The target is the acyl carrier protein from Myxococcia.

Target sequence: MHTDEQIITLFKEAVKEVDTGTKVGDVTMATELSSLGLDSVMTMEVIGVMEEKLNIRFPDEDLATIKRMGDLAGLVRKLS

Starting nanobody, numbered sequentially along the chain: EVQLVESGGGLVQAGGSLRLSCVASGIPSPLLAMAWYRQPPGNERDWVATIFMGIGSAADSVKGRFTVSRDNAKNTLYLQMNSLEPEDTATYYCWDYSHKIWGQGTLVTVSS

Computed backbone of the complex, before any changes:
């Protein structure tokens, strides 16, 4: 079971692993992922790092529906 | 069977625009990550643009001129190409990251 804060922390750690120069601002469950300044390649890499850290595989069809952090958090909880 | 079919290529004058389409079929749900690549005559296939989770990116050489987008209802990937230059002449391919498949390609020729 992961809390909202734990999922946000994991996401920020994943961004840092992908590119140490990229800084995401304040992130809440309502934050749209497209607003964070990540390009598509960085976003794919971030998702991959999260999969590795969580030891899960996000189904493509579920990822395709995600727009905001809360959607991602719900998917993490569903799969872990 | 998953298939990708590109269309929209053709002959266009420098400074012109084209919109390429890539229709995906044989899948039960929208593709998550897709890309455009291009192969200029006599050269290797080069990355052009990628879309993932609705977020696009493009190679530096085409940034600001080319825009990748996707219509999930139609299972169609688009590449809007503006301000075309002769060096953009290539066969354009779409690519699906999940199934690791290519389309057959559509030729774009930009004349000076």
């Amino acid at each position: 079971m992961h809390t909202d804060e734990q999922i946000i922390t994991l996401f920020k750690e994943a961004v840092k692993e992908v590119d140490t120069g990229t800084k995401v601002g304040d992130v809440t469950m309502a934050t749209e992922l497209s607003s964070l300044g990540l390009d598509s390649v960085m976003t794919m890499e971030v998702i991959g790092v999260m999969e590795e850290k969580l030891n899960i595989r996000f189904p493509d069809e579920d990822l395709a529906t995600i727009k905001r952090m809360g959607d991602l958090a719900g998917l993490v909880r569903k799969l872990s | 069977e998953v298939q990708l079919v590109e269309s929209g290529g053709g002959l266009v004058q420098a400074g012109g625009s084209l919109r390429l389409s890539c229709v995906a079929s044989g899948i039960p749900s929208p593709l998550l990550a897709m890309a455009w690549y291009r192969q200029p005559p006599g050269n290797e296939r080069d990355w052009v643009a990628t879309i993932f989770m609705g977020i696009g990116s493009a190679a530096d050489s085409v940034k600001g001129r080319f825009t990748v987008s996707r219509d999930n209802a139609k299972n169609t990937l688009y590449l809007q190409m503006n301000s075309l230059e002769p060096e953009d002449t290539a066969t354009y391919y779409c690519w699906d990251y999940s199934h690791k498949i290519w389309g057959q390609g559509t030729l774009v020729t930009v004349s000076s």

Every structure and outcome here comes from computer prediction, with nothing measured in a laboratory.

## Variant 1: F52R

Problem: Does predicted binding get worse or better with F52R in CDR2, compared with the parent sequence (the best design so far, initially the starting one)?

Solution: Worse, most likely. The binder's F52 lies against S40, T43, M44 and I47 on a target helix, and with arginine no reliable complex emerges. A charge probably suits this largely nonpolar patch poorly.

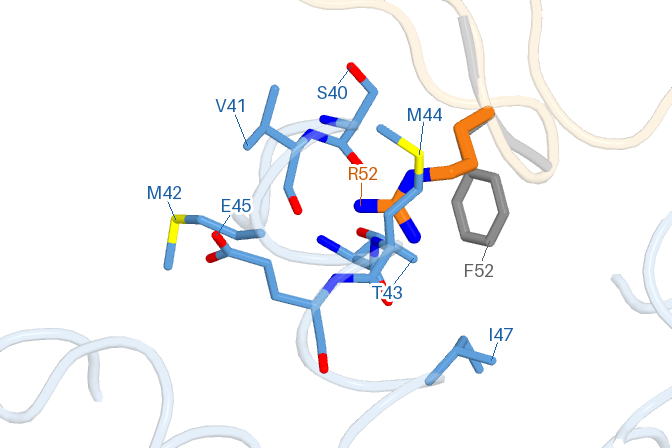
F52R laid onto the parent's pose near target S40, T43, M44 and I47, with the old side chain gray, the new one orange and target residues blue. These views use one predicted model apiece and draw its polar contacts as dashes; the text follows the consensus of the predictions, so the two can differ.

## Variant 2: L32D

Problem: Does L32D in CDR1 bring about stronger predicted binding than the parent sequence has?

Solution: No, predicted binding weakens. The binder's L32 rests on target D60, L63 and A64, whereas the variant cannot be placed with confidence. Aspartate plausibly gives up nonpolar packing while bringing negative charge close to D60.

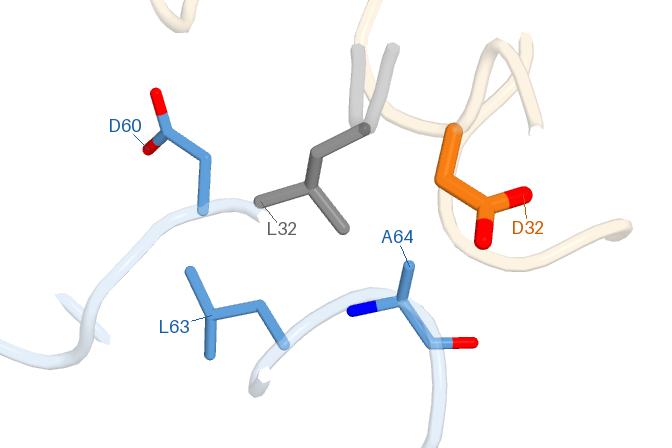
L32D beside target D60, L63 and A64.

## Variant 3: A33P, T50L, F52M

Problem: Would A33P in CDR1, with T50L and F52M in CDR2, bind better or worse than the parent sequence?

Solution: Worse, by prediction. In the parent, A33 grazes target M44, T50 makes a backbone hydrogen bond with target S40, and F52 covers the neighboring helix surface. The variant has no dependable pose. Proline's rigidity, leucine's bulk or the missing ring could each be responsible.

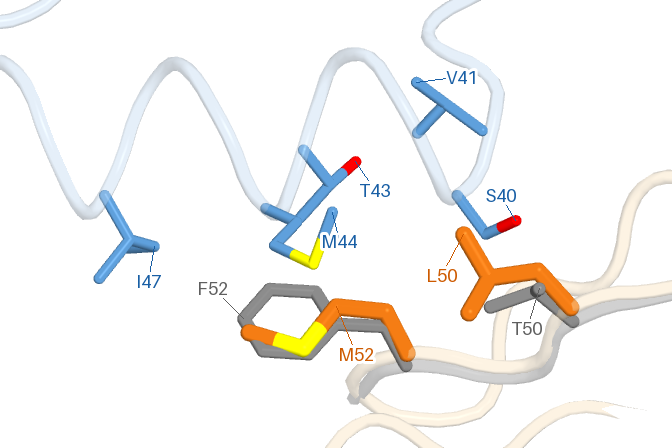
F52M and T50L near target S40, V41, T43, M44 and I47.

## Variant 4: F52I, I55L

Problem: Would F52I and I55L, both in CDR2, hurt how this binder sticks to the target?

Solution: Yes, they are predicted to hurt. The parent's I55 sits against target S34, D39 and T43, next to the patch under F52, and the variant's docking is uncertain. Both side chains stay hydrophobic, which suggests that shape matters.

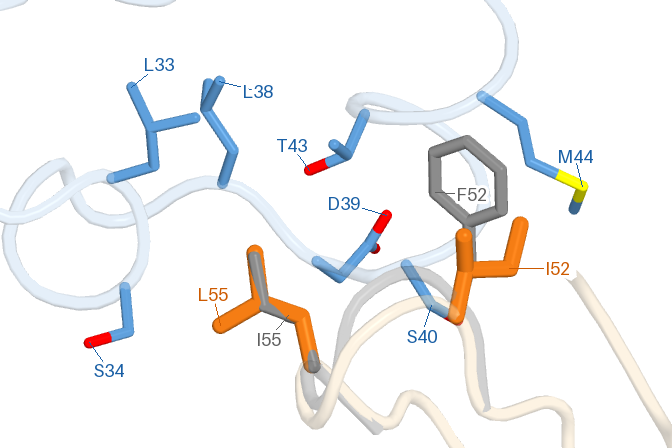
F52I and I55L laid onto the parent's pose near target S34, D39, T43 and M44.

## Variant 5: F52I

Problem: Can I order F52I alone without worrying about losing binding?

Solution: No, predicted binding drops. This mutation is enough to leave the complex unresolved. A short, branched isoleucine probably cannot span the target surface from S40 to I47 as the flat ring does.

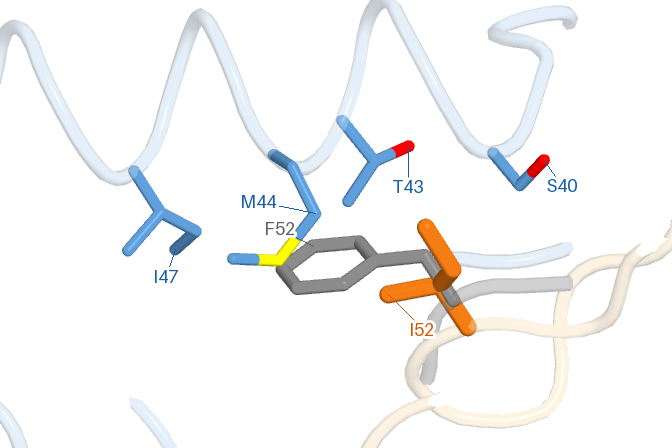
F52I beside target S40, T43, M44 and I47.

## Variant 6: I55L, Y97W

Problem: What would you expect from I55L in CDR2 together with Y97W in CDR3?

Solution: Expect weaker binding. The parent's Y97 leans on target M44 and its I55 on target S34, D39 and T43, but no convincing arrangement is found for the variant. The larger ring or the shifted branch may fit badly; this pair cannot say which.

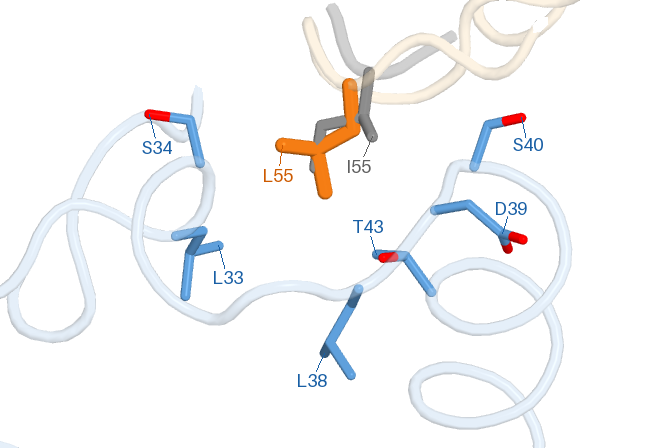
I55L near target S34, D39 and T43.

## Variant 7: F52W, M53Y, S57Y

Problem: Does predicted binding get worse or better with F52W, M53Y and S57Y in CDR2?

Solution: Worse, most likely. In the parent, M53 nestles against target I47, L63 and I66, while S57 touches target D39 and hydrogen-bonds to S40. The variant finds no trustworthy fit, perhaps because these enlargements together crowd the loop. The starting design remains the parent sequence.

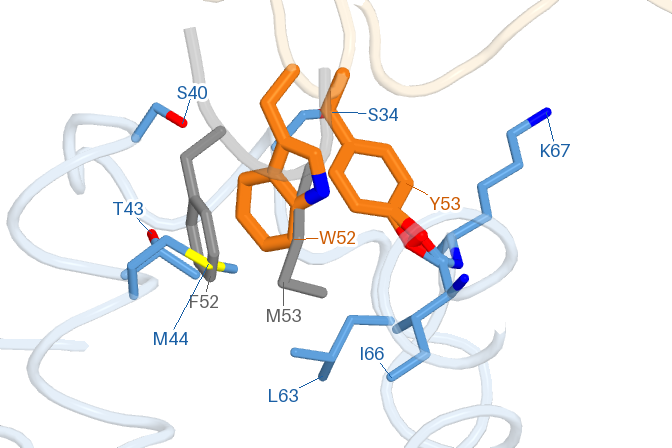
F52W and M53Y near target T43, M44, L63 and I66.

## Variant 8: L32V, T50H

Problem: Do L32V in CDR1 and T50H in CDR2 bring about stronger predicted binding?

Solution: Yes, far stronger binding is predicted. V32 keeps leucine's contacts with target D60, L63 and A64. H50 both hydrogen-bonds to and presses against target S40, where threonine offered a backbone hydrogen bond. The binder's N72 also gains a hydrogen bond to the backbone of target A64. A compact valine and a polar ring may seat the binder more snugly, though neither can be credited alone. Both mutations enter the parent sequence.

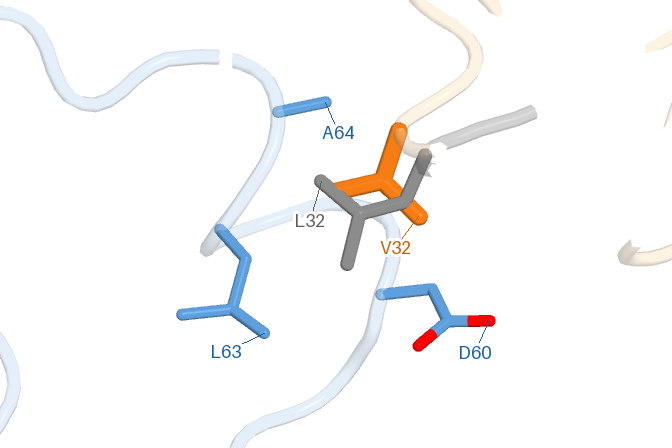
L32V beside target D60, L63 and A64.

## Variant 9: V32F, G56V

Problem: Would V32F in CDR1 with G56V in CDR2 bind better or worse than the new parent sequence?

Solution: Far worse, by prediction. The parent's V32 fits against target D60, L63 and A64, and its G56 skims target D39 and S40. No credible pose survives. Phenylalanine may be too large here, although replacing the flexible glycine could also contribute.

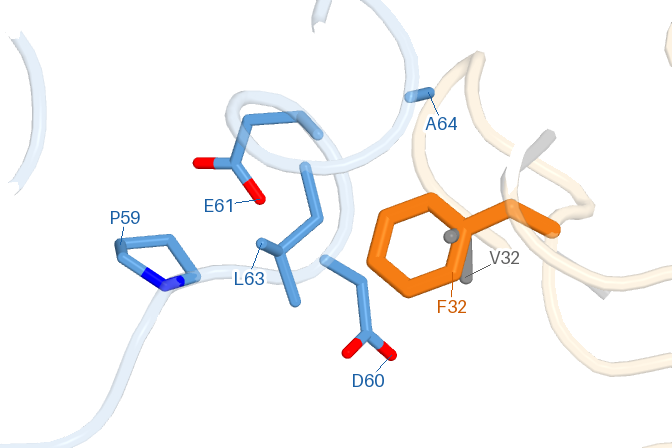
V32F near target D60, L63 and A64.

## Variant 10: S98R

Problem: Would S98R in CDR3 hurt how this binder sticks to the target?

Solution: Yes, it is predicted to hurt. The binder's S98 hydrogen-bonds to target D60. Arginine packs and forms a salt bridge there, and hydrogen-bonds to the backbone of target F58. The binder's P30 also reaches target E61, and its H50 reaches V41 and M44. However, R98 approaches the target's positive R57, and repulsion may outweigh these gains.

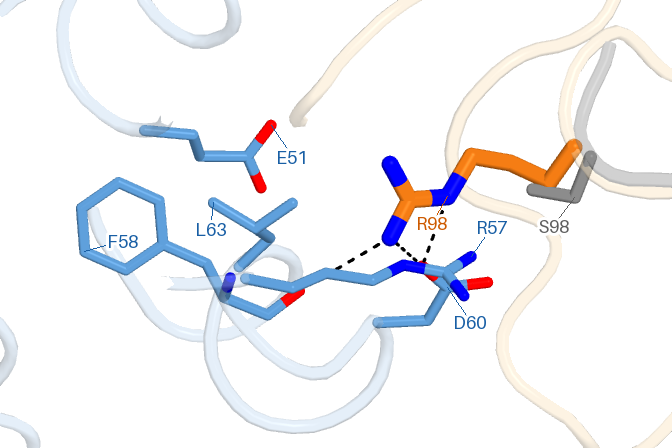
S98R near target E51, R57, F58 and D60, with the old binder laid onto the new pose.

## Variant 11: M53L

Problem: Can I order M53L in CDR2 without worrying about losing binding?

Solution: No, predicted binding drops. Methionine reaches target I47, L63 and I66, while leucine retains only L63. The binder's N72 also loses its hydrogen bond, and small packing gains elsewhere do not compensate. The longer, unbranched chain probably follows this hydrophobic surface better.

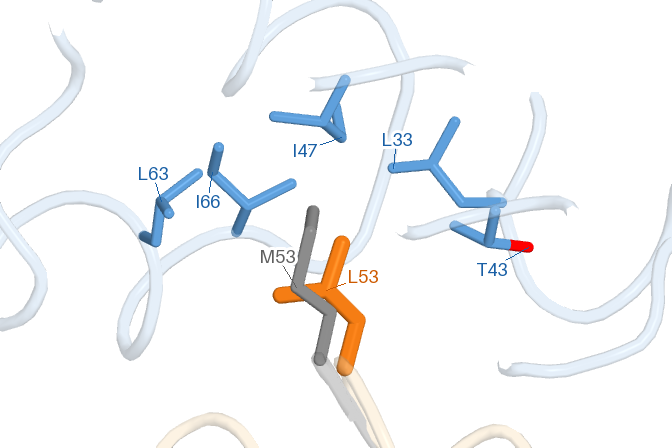
M53L beside target I47, L63 and I66.

## Variant 12: P30R, F52I

Problem: What would you expect from P30R in CDR1 combined with F52I in CDR2?

Solution: Expect much weaker binding. The parent's P30 rests on target A64 and its F52 on the helix around target M44; the variant's position is indeterminate. F52I is already unfavorable alone in the starting design, so little can be inferred about P30R.

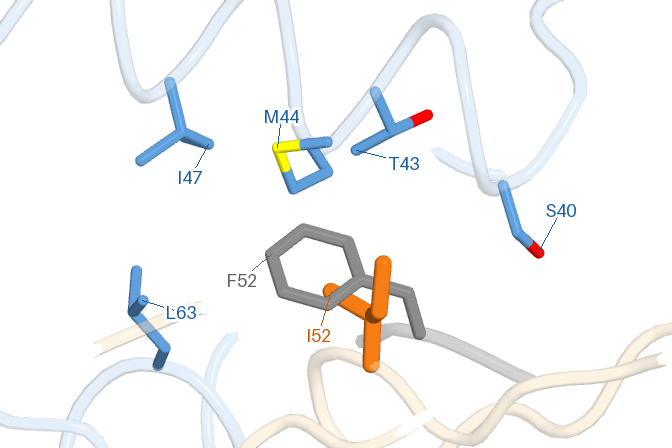
F52I near target S40, T43, M44 and I47.

## Variant 13: V32I

Problem: Does predicted binding get worse or better with V32I in CDR1?

Solution: Worse, most likely. Isoleucine touches target D60, L63 and A64 just as valine does. The binder's H50 and S57 gain packing, but its N72 loses the hydrogen bond to target A64. The extra carbon may nudge the binder aside, though the contacts give no clear explanation.

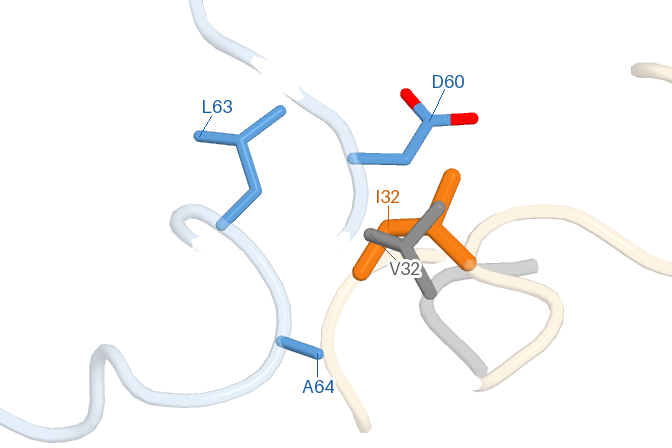
V32I beside target D60, L63 and A64.

## Variant 14: I55M, G56I, S98R

Problem: Do I55M and G56I in CDR2, with S98R in CDR3, bring about stronger predicted binding?

Solution: Yes, stronger binding is predicted. M55 keeps target S34 and T43 and trades L33 and D39 for S40, while I56, like glycine, makes only glancing contact. R98 repeats its contacts from variant 10, still near target R57, but adds a salt bridge to target E51. The binder's P30 and H50 again gain packing, while its M53 loses target I47 and its N72 loses the hydrogen bond.

Since S98R alone is unfavorable, one or both CDR2 mutations seem necessary, perhaps settling the binder where arginine reaches both acidic residues. All three join the parent sequence.

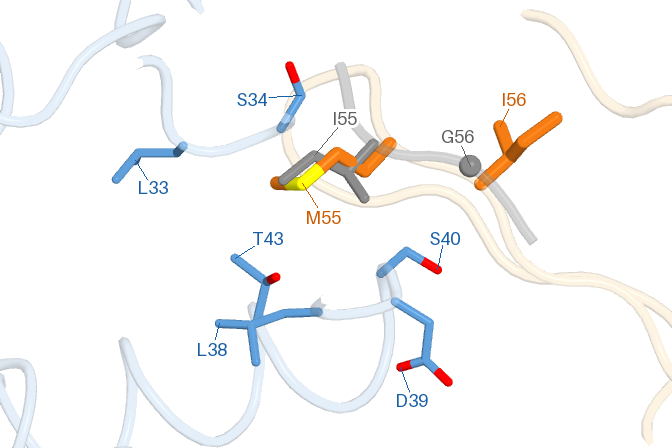
I55M and G56I near target S34, D39, S40 and T43.

## Variant 15: G54D

Problem: Would G54D in CDR2 bind better or worse than the updated parent sequence?

Solution: Better, by prediction. Glycine has no lasting contact with the target, whereas aspartate forms a salt bridge with K67 in a target loop. That charge pairing probably outweighs the binder's M53 slipping off target I66. G54D is carried forward.

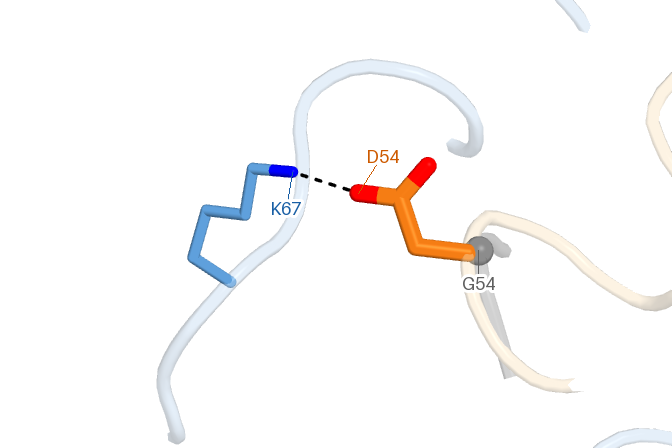
G54D beside target K67.

## Variant 16: S29T, F52Y, Y97R

Problem: Would S29T in CDR1, F52Y in CDR2 and Y97R in CDR3 hurt how this binder sticks?

Solution: Yes, they are predicted to hurt badly. T29 gains a contact with target E61, Y52 and R97 keep their predecessors' partners, and the binder's M53 regains target I47 and I66. But the binder's R98 loses its salt bridge to target E51 and its backbone hydrogen bond to R57, and H50 leaves target V41. An added hydroxyl or charge near target M44 may be costly, but no mutation is isolated.

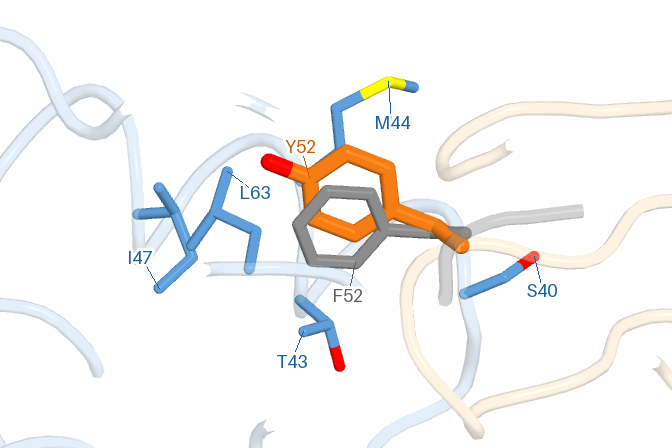
F52Y near target S40, T43, M44 and I47.

## Variant 17: F52S, D54N

Problem: Can I order F52S and D54N in CDR2 without worrying about losing binding?

Solution: No, predicted binding drops sharply. Of the ring's partners, serine keeps only target M44. Neutral N54 swaps the salt bridge with target K67 for a hydrogen bond to the backbone of A64. The binder's S57 also loses backbone hydrogen bonds with target S40. Lost packing and lost charge pairing may both contribute.

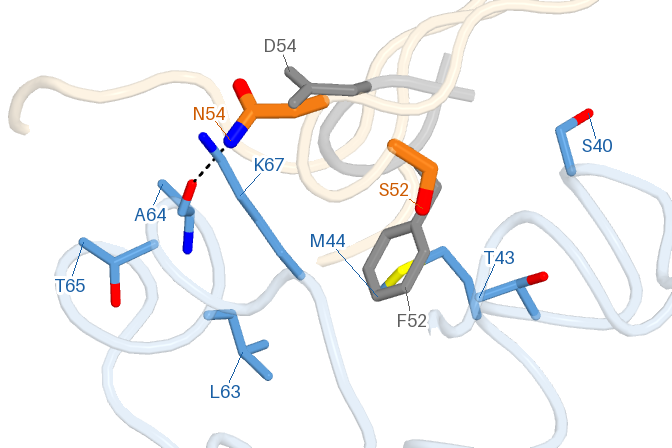
F52S and D54N near target S40, M44, A64 and K67.

## Variant 18: P28T

Problem: What would you expect from P28T in CDR1?

Solution: Expect roughly unchanged binding. Neither proline nor threonine touches the target consistently, which probably explains the tolerance. The parent sequence keeps P28.

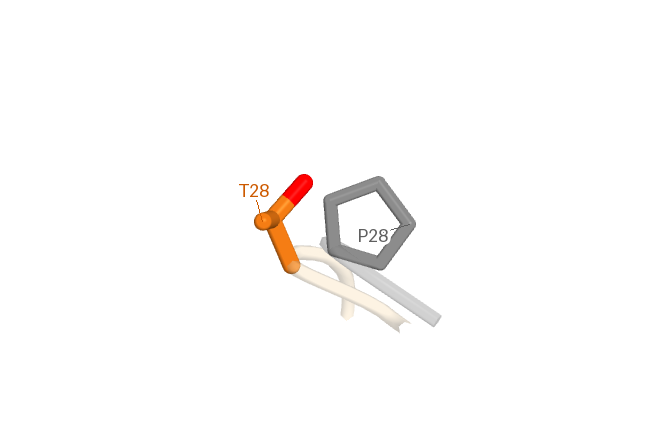
P28T, with no target residue close enough to be drawn.

## Variant 19: S29F

Problem: Does predicted binding get worse or better with S29F in CDR1?

Solution: Worse, most likely. Serine makes no stable contact, and phenylalanine only brushes target D60, while the binder's H50 gains a backbone hydrogen bond with target S40. These contacts do not explain the decline, though a large nonpolar ring may be poorly suited to this acidic edge.

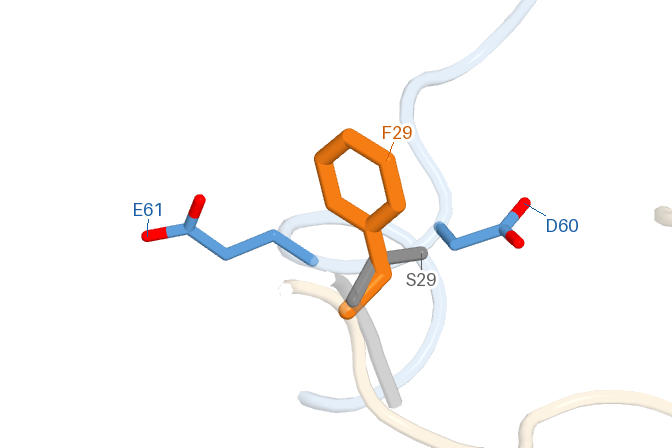
S29F near target D60 and E61.

## What the predictions favor

The best design overall is variant 15, carrying L32V, T50H, G54D, I55M, G56I and S98R. Its interface is modelled with confidence, and it is predicted to bind far better than the starting design.

Final sequence: EVQLVESGGGLVQAGGSLRLSCVASGIPSPLVAMAWYRQPPGNERDWVAHIFMDMISAADSVKGRFTVSRDNAKNTLYLQMNSLEPEDTATYYCWDYRHKIWGQGTLVTVSS

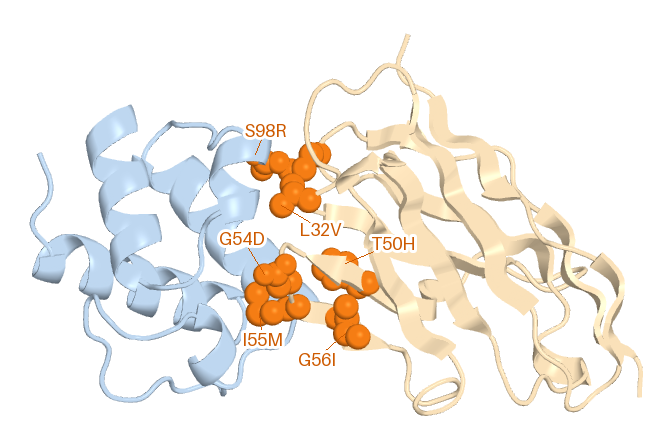
The whole final complex, with the target pale blue, the binder pale orange and side chains that differ from the start as orange spheres.

At the center, the predictions favor phenylalanine at binder position 52, lying across target S40, T43, M44 and I47; every variant that replaces it fares worse. Around it, the binder's H50 and S57 hydrogen-bond to target S40, M55 packs against S34, S40 and T43, and Y97 covers M44. Near target L63, the preference is for compact valine at binder position 32 and flexible methionine at 53, with the binder's P30 resting on target E61 and A64.

At the edges, the predictions favor complementary charges: aspartate at binder position 54 for target K67, and arginine at 98 for target E51 and D60, though that arginine appears in an improved design only alongside M55 and I56. They disfavor charge or a smaller branched side chain at binder position 52, an acid or extra bulk at 32, leucine at 53 and phenylalanine at 29.